Student: The target is a LysR-family helix-turn-helix regulatory protein from Alphaproteobacteria, possibly just one domain: MHLRTERSDVNMNLLRSFCVIAEEKGITAAAKRLRMSQPSVSLALQRLEEQLGCQLVFRGSRHFALTRRGERIYQECAEILRGVHRIAELSQEHSDEAYGTLTLSVISRLRSGLLD

My starting binder is an antibody Fv: VH: EVQLQESGPSLVKPSQTLSLTCSVTGDPESVAYVSWIRKFPGNKLEYMGYIEIDGETYYHPSLKSRISITRDTSKNQHYLQLSSVTTEDTATYYCANGSGIYWGEGTLVTVSA VL: DIVLTQSPATLSVTPGDSVSLSCRASQSVSKFLHWYQQKSHESPRLLIKYTTQLVSGIPSRFSGSGSGTDFTLSINSVETEDFGMYFCQQVYTDPDTFGGGTKLEIK

Which site are we discussing?

Tutor: A loop region including F58, H63 and T67, and the adjoining helix from R68 to E76. Target residues have no prefix; H: and L: mark the binder's heavy and light chains, each numbered sequentially. All structures here are modelled, so every binding effect is a prediction, not a measurement. The best design so far is the parent of each mutant.

Student: The start has no reliable pose, so its contacts are unknown. Is H:E52->F with L:V55->A, in the two CDR2 loops, expected to enhance or reduce affinity?

Tutor: Expected to reduce it. The mutant has no reliable pose either, so contacts cannot explain why.

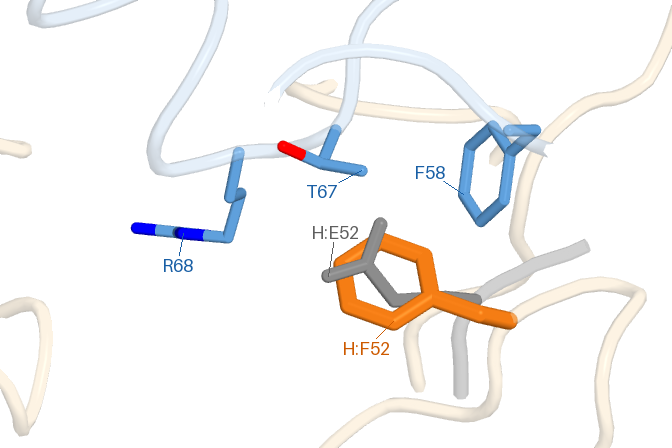
H:E52->F near target F58, T67 and R68, with the old side chain gray, the new one orange and target residues blue. These views use one predicted model apiece and draw its polar contacts as dashes; a bond that most other predictions lack is treated as absent in the text.

Student: Comment on whether H:Y33->W in CDR-H1 with H:E52->S, again from that unplaced start, favours binding.

Tutor: It favours predicted binding and becomes the parent. A pose emerges, with H:W33 against F58, T67 and R68, and H:S52 against F58. The broader ring may supply packing surface while serine removes bulk and charge beside F58, but their contributions cannot be separated.

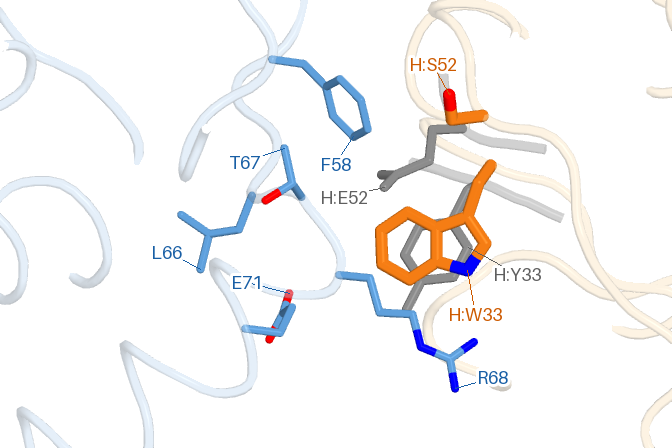
H:Y33->W and H:E52->S with target F58, T67 and R68.

Student: H:A32 and H:I53 both rest on F58. Does H:A32->G with H:I53->L weaken the binder?

Tutor: Yes, it is predicted to be much weaker, with no dependable pose. Losing a methyl group and moving a branch may spoil the fit around F58.

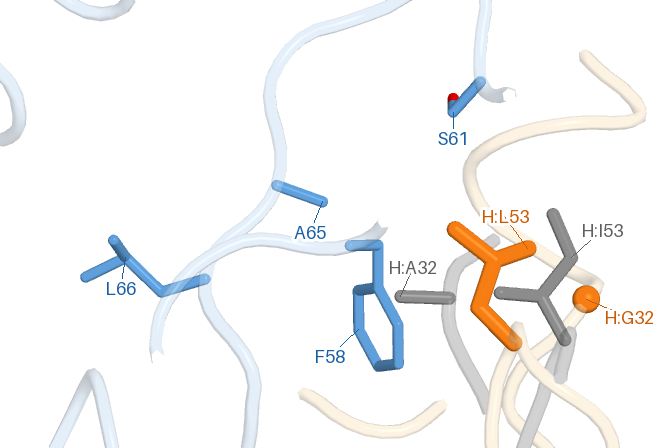
H:A32->G and H:I53->L with target F58 and A65.

Student: H:W33 contacts F58, T67 and R68, and L:D96 in CDR-L3 pairs with R68 and R72. What consequence does H:W33->Y with L:D96->N have?

Tutor: Predicted binding weakens and the pose becomes uncertain. Either the smaller ring or the lost negative charge could be responsible.

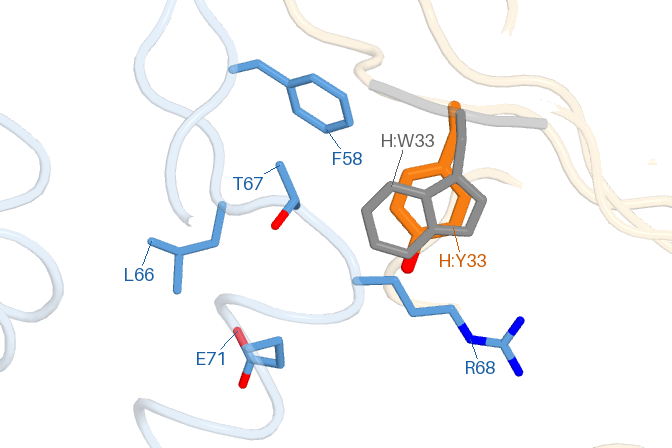
H:W33->Y with target F58, T67 and R68.

Student: L:F32 in CDR-L1 lies against R72, Q75 and E76, and the L:V91 backbone hydrogen-bonds to R72. Can I order L:F32->Q with L:V91->F without worrying about binding?

Tutor: No, predicted binding drops sharply, leaving no clear pose. Glutamine lacks a flat face for the helix, and a bulkier residue 91 might displace its backbone.

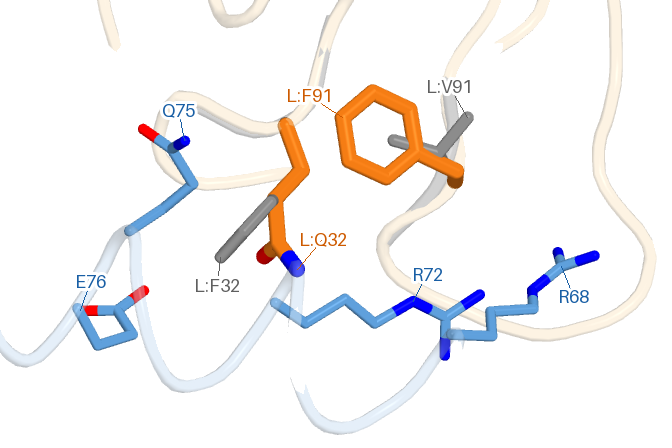
L:F32->Q and L:V91->F laid onto the parent's pose, with target R72, Q75 and E76.

Student: Is H:I53->E, at the F58 contact, with L:F32->Y, at the helix contact, expected to enhance or reduce affinity?

Tutor: Expected to reduce it, and the pose is unresolved. A carboxylate is a poor partner for a phenyl ring, and tyrosine's hydroxyl may not fit.

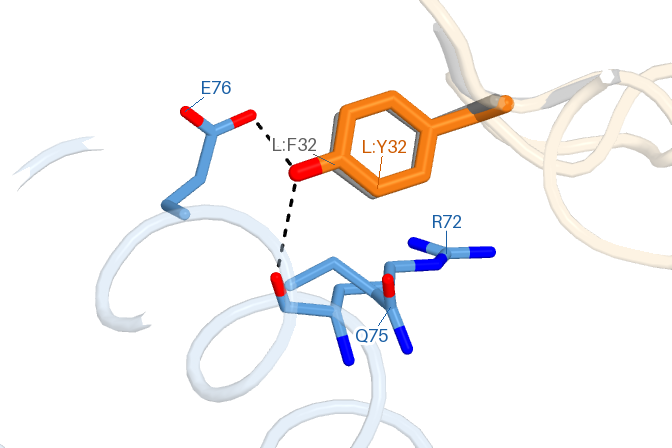
L:F32->Y with target R72, Q75 and E76.

Student: H:D27 packs and hydrogen-bonds with H63, while H:D54 touches F58. Does H:D27->N with H:D54->Y favour binding?

Tutor: It disfavours predicted binding, with no settled pose. Tyrosine may crowd F58, and both substitutions remove negative charge facing an arginine-rich site.

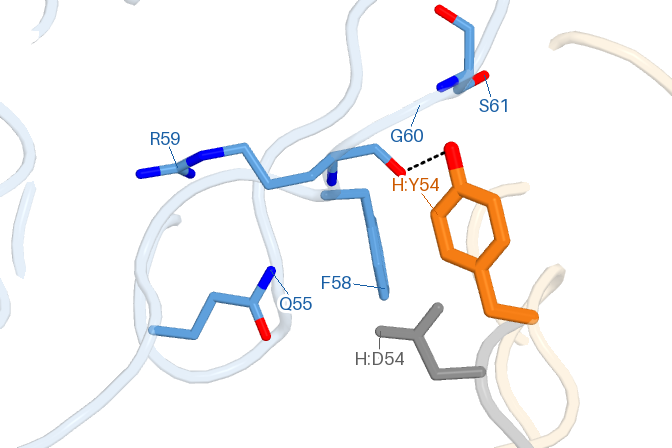
H:D54->Y with target Q55, F58 and R59.

Student: H:S30 sits against H63, and L:F32 against the helix. Does H:S30->R with L:F32->W make a weaker binder?

Tutor: Yes, weaker in the prediction, and it cannot be placed reliably. Both side chains grow, perhaps beyond the available room.

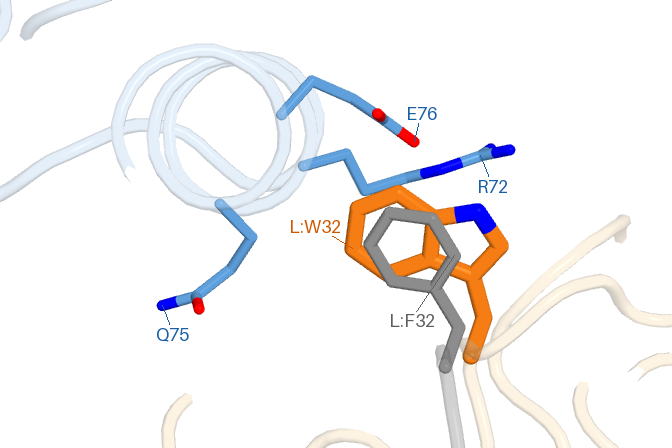
L:F32->W with target R72, Q75 and E76.

Student: What follows from H:D27->G, at the H63 hydrogen bond, with L:Y50->G, whose CDR-L2 ring rests on Q75?

Tutor: Predicted binding becomes much weaker, without a trustworthy pose. Glycine removes both side chains' contacts and may loosen the loops.

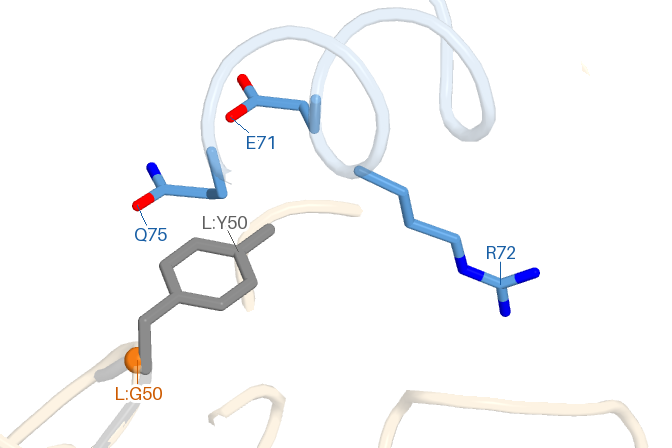
L:Y50->G laid onto the parent's pose, with target E71, R72 and Q75.

Student: H:S30 touches H63, and L:Q53 hydrogen-bonds to Q75. Can I safely order H:S30->Q with L:Q53->W?

Tutor: No, binding is expected to drop, and the pose is unclear. Tryptophan probably cannot reproduce the pairing between two glutamines, though the longer residue 30 could also matter.

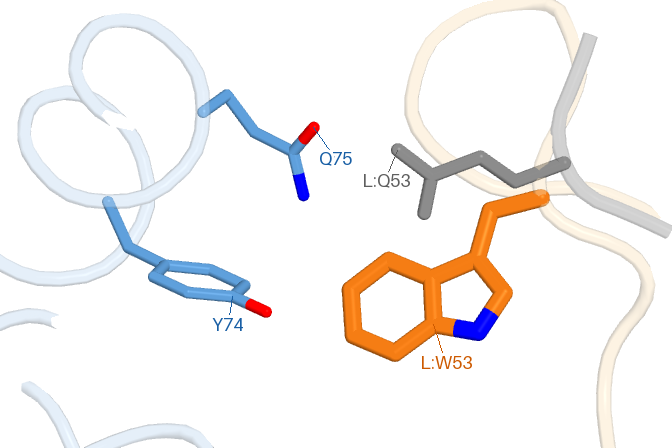
L:Q53->W with target Y74 and Q75.

Student: H:Y50 packs against R68, and L:D94 forms salt bridges with R68 and R72. Is H:Y50->H with L:D94->G expected to enhance or reduce affinity?

Tutor: Expected to reduce it greatly, with no credible pose. R68 would lose both a broad ring and a countercharge, which may explain the size of the loss.

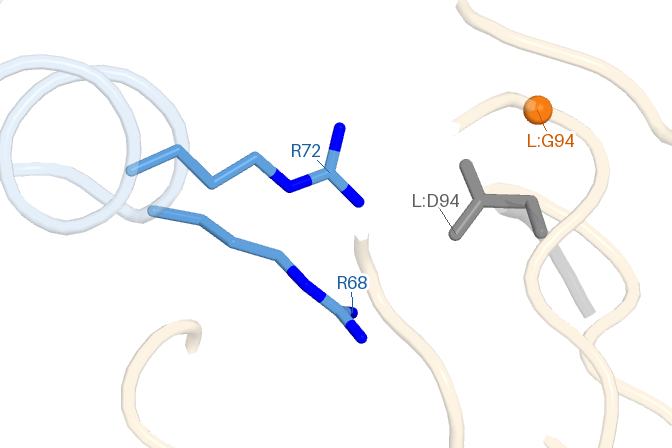
L:D94->G with target R68 and R72.

Student: L:F32 and L:D94 both contact R72, one by packing and one by charge. Does L:F32->P with L:D94->T favour binding?

Tutor: It strongly disfavours predicted binding, and the pose is lost. Threonine cannot form salt bridges, while proline removes the aromatic face and may distort CDR-L1.

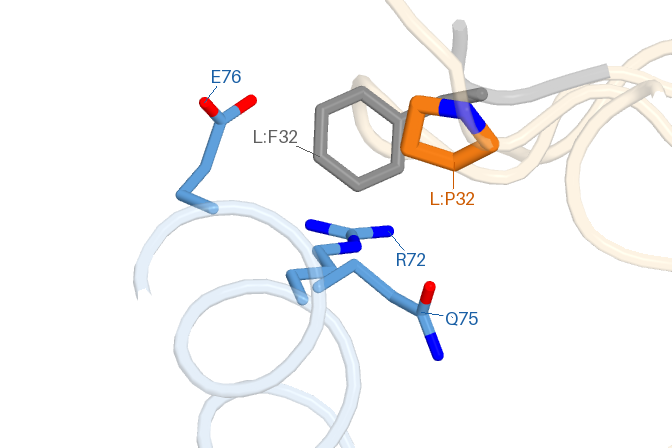
L:F32->P laid onto the parent's pose, with target R72, Q75 and E76.

Student: H:S99 and H:I101 in CDR-H3 have no steady target contact. Does H:S99->W with H:I101->G weaken the binder?

Tutor: No, it is predicted to be stronger and becomes the parent. H:W99 packs against R68 and R72, while H:G101 makes no steady contact. H:W33 gains E71 but loses F58, and H:D27 loses its hydrogen bond to H63. An indole suits arginine's flat, charged end, so tryptophan is the plausible contributor, though glycine may help the loop adjust.

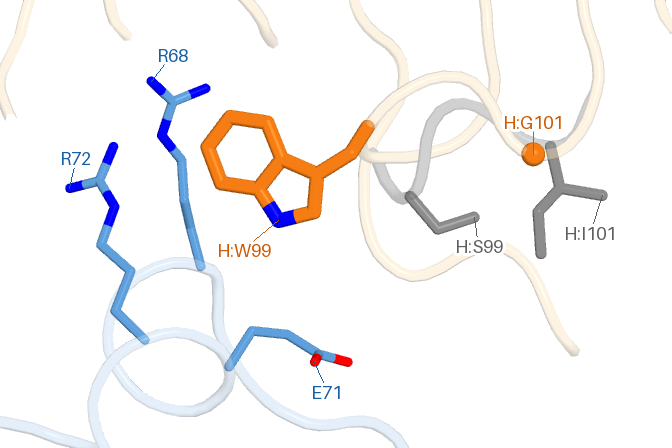
H:S99->W and H:I101->G with target R68, E71 and R72.

Student: L:Y50 still contacts Q75, and L:D94 both arginines. What consequence does L:Y50->R with L:D94->S have?

Tutor: Modelled binding becomes far weaker, with no firm pose. The pair removes a ring and the aspartate's salt bridges, and adds positive charge that the target's arginines may repel.

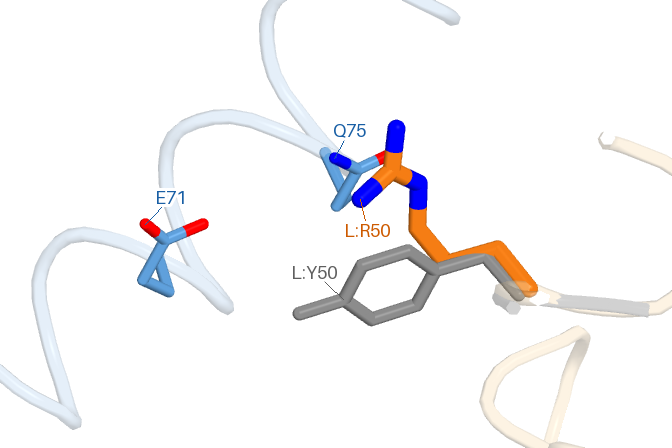
L:Y50->R laid onto the parent's pose, with target E71 and Q75.

Student: H:I53 contacts F58, and L:Q53 bonds to Q75. Can I order H:I53->L with L:Q53->K without losing binding?

Tutor: No, a steep drop is predicted, and the pose is uncertain. Lysine cannot accept a hydrogen bond as glutamine does. Leucine has now appeared in two large losses, hinting that isoleucine's shape matters, though neither isolates it.

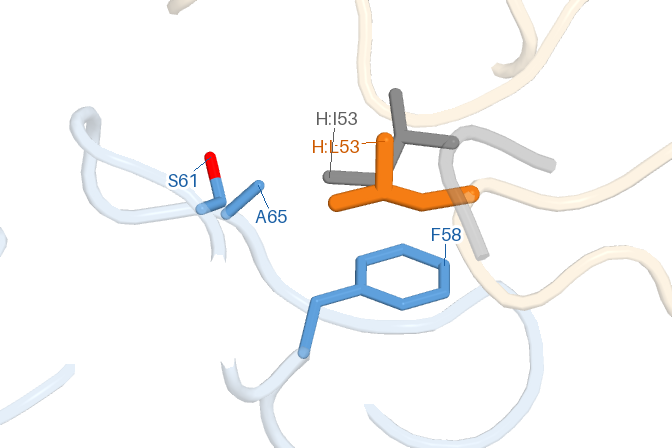
H:I53->L laid onto the parent's pose, with target F58, S61 and A65.

Student: H:D27 now only grazes H63, and H:A32 rests on F58. Is H:D27->W with H:A32->T expected to enhance or reduce affinity?

Tutor: Expected to enhance it greatly, making this the parent. H:W27 also just grazes H63, and H:T32 brushes F58, A65 and L66. The L:Y92 backbone gains a hydrogen bond to R72, while L:D96 loses its salt bridge there. These contacts hardly explain so large a gain; CDR-H1 may be settling differently.

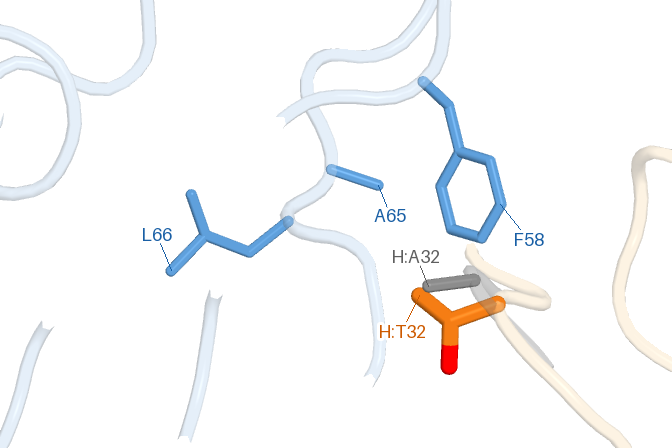
H:A32->T with target F58, A65 and L66.

Student: H:V31 has no steady contact, and H:T32 has those light ones. Does H:V31->I with H:T32->G favour binding?

Tutor: It strongly disfavours predicted binding, with no convincing pose. Both mutants with glycine at 32 fare much worse, perhaps because a side chain steadies the loop, although each carries another substitution.

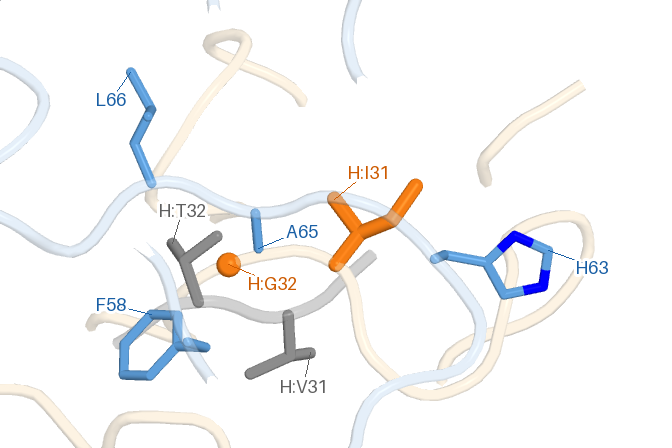
H:V31->I and H:T32->G with target F58, H63, A65 and L66.

Student: Which design is best overall?

Tutor: The one carrying H:D27->W, H:A32->T, H:Y33->W, H:E52->S, H:S99->W and H:I101->G: VH: EVQLQESGPSLVKPSQTLSLTCSVTGWPESVTWVSWIRKFPGNKLEYMGYISIDGETYYHPSLKSRISITRDTSKNQHYLQLSSVTTEDTATYYCANGWGGYWGEGTLVTVSA VL: DIVLTQSPATLSVTPGDSVSLSCRASQSVSKFLHWYQQKSHESPRLLIKYTTQLVSGIPSRFSGSGSGTDFTLSINSVETEDFGMYFCQQVYTDPDTFGGGTKLEIK

Its predicted binding is far better than the start's, though the interface is only moderately confident.

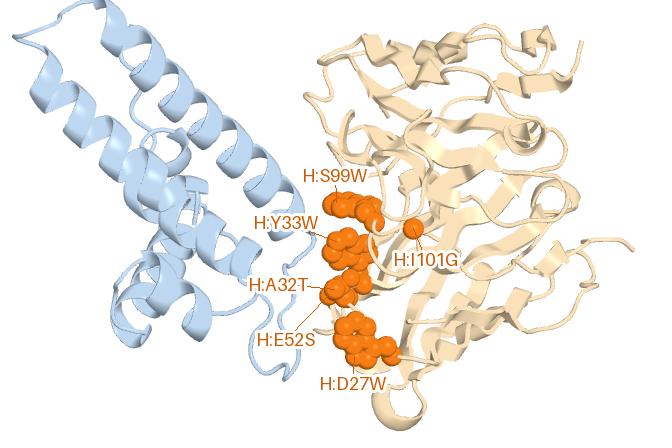
The final complex, with the target pale blue, the binder pale orange and side chains changed from the start as orange spheres.

Student: So what does this target want from a binder?

Tutor: The predictions favour aromatic rings and acids around R68 and R72. H:W33, H:Y50 and H:W99 pack against R68, and framework H:Y47 hydrogen-bonds to it. L:D94 pairs with both arginines and L:D96 with R68, while the L:V91 and L:Y92 backbones hold R72.

Further along the helix, they favour the rings of L:F32 and L:Y50, with polar L:Q53 bonding to Q75 and L:S30 to E76. In the target's loop, F58 meets small H:S52, branched H:I53 and H:D54, while H63 meets H:E29. H:W27 and H:T32 are favoured together despite their faint contacts.

They argue against neutralising the CDR-L3 aspartates, replacing L:F32, L:Y50, L:Q53 or H:I53, and putting glycine at H:32. Since every substitution came paired with another, each single-position preference remains an inference.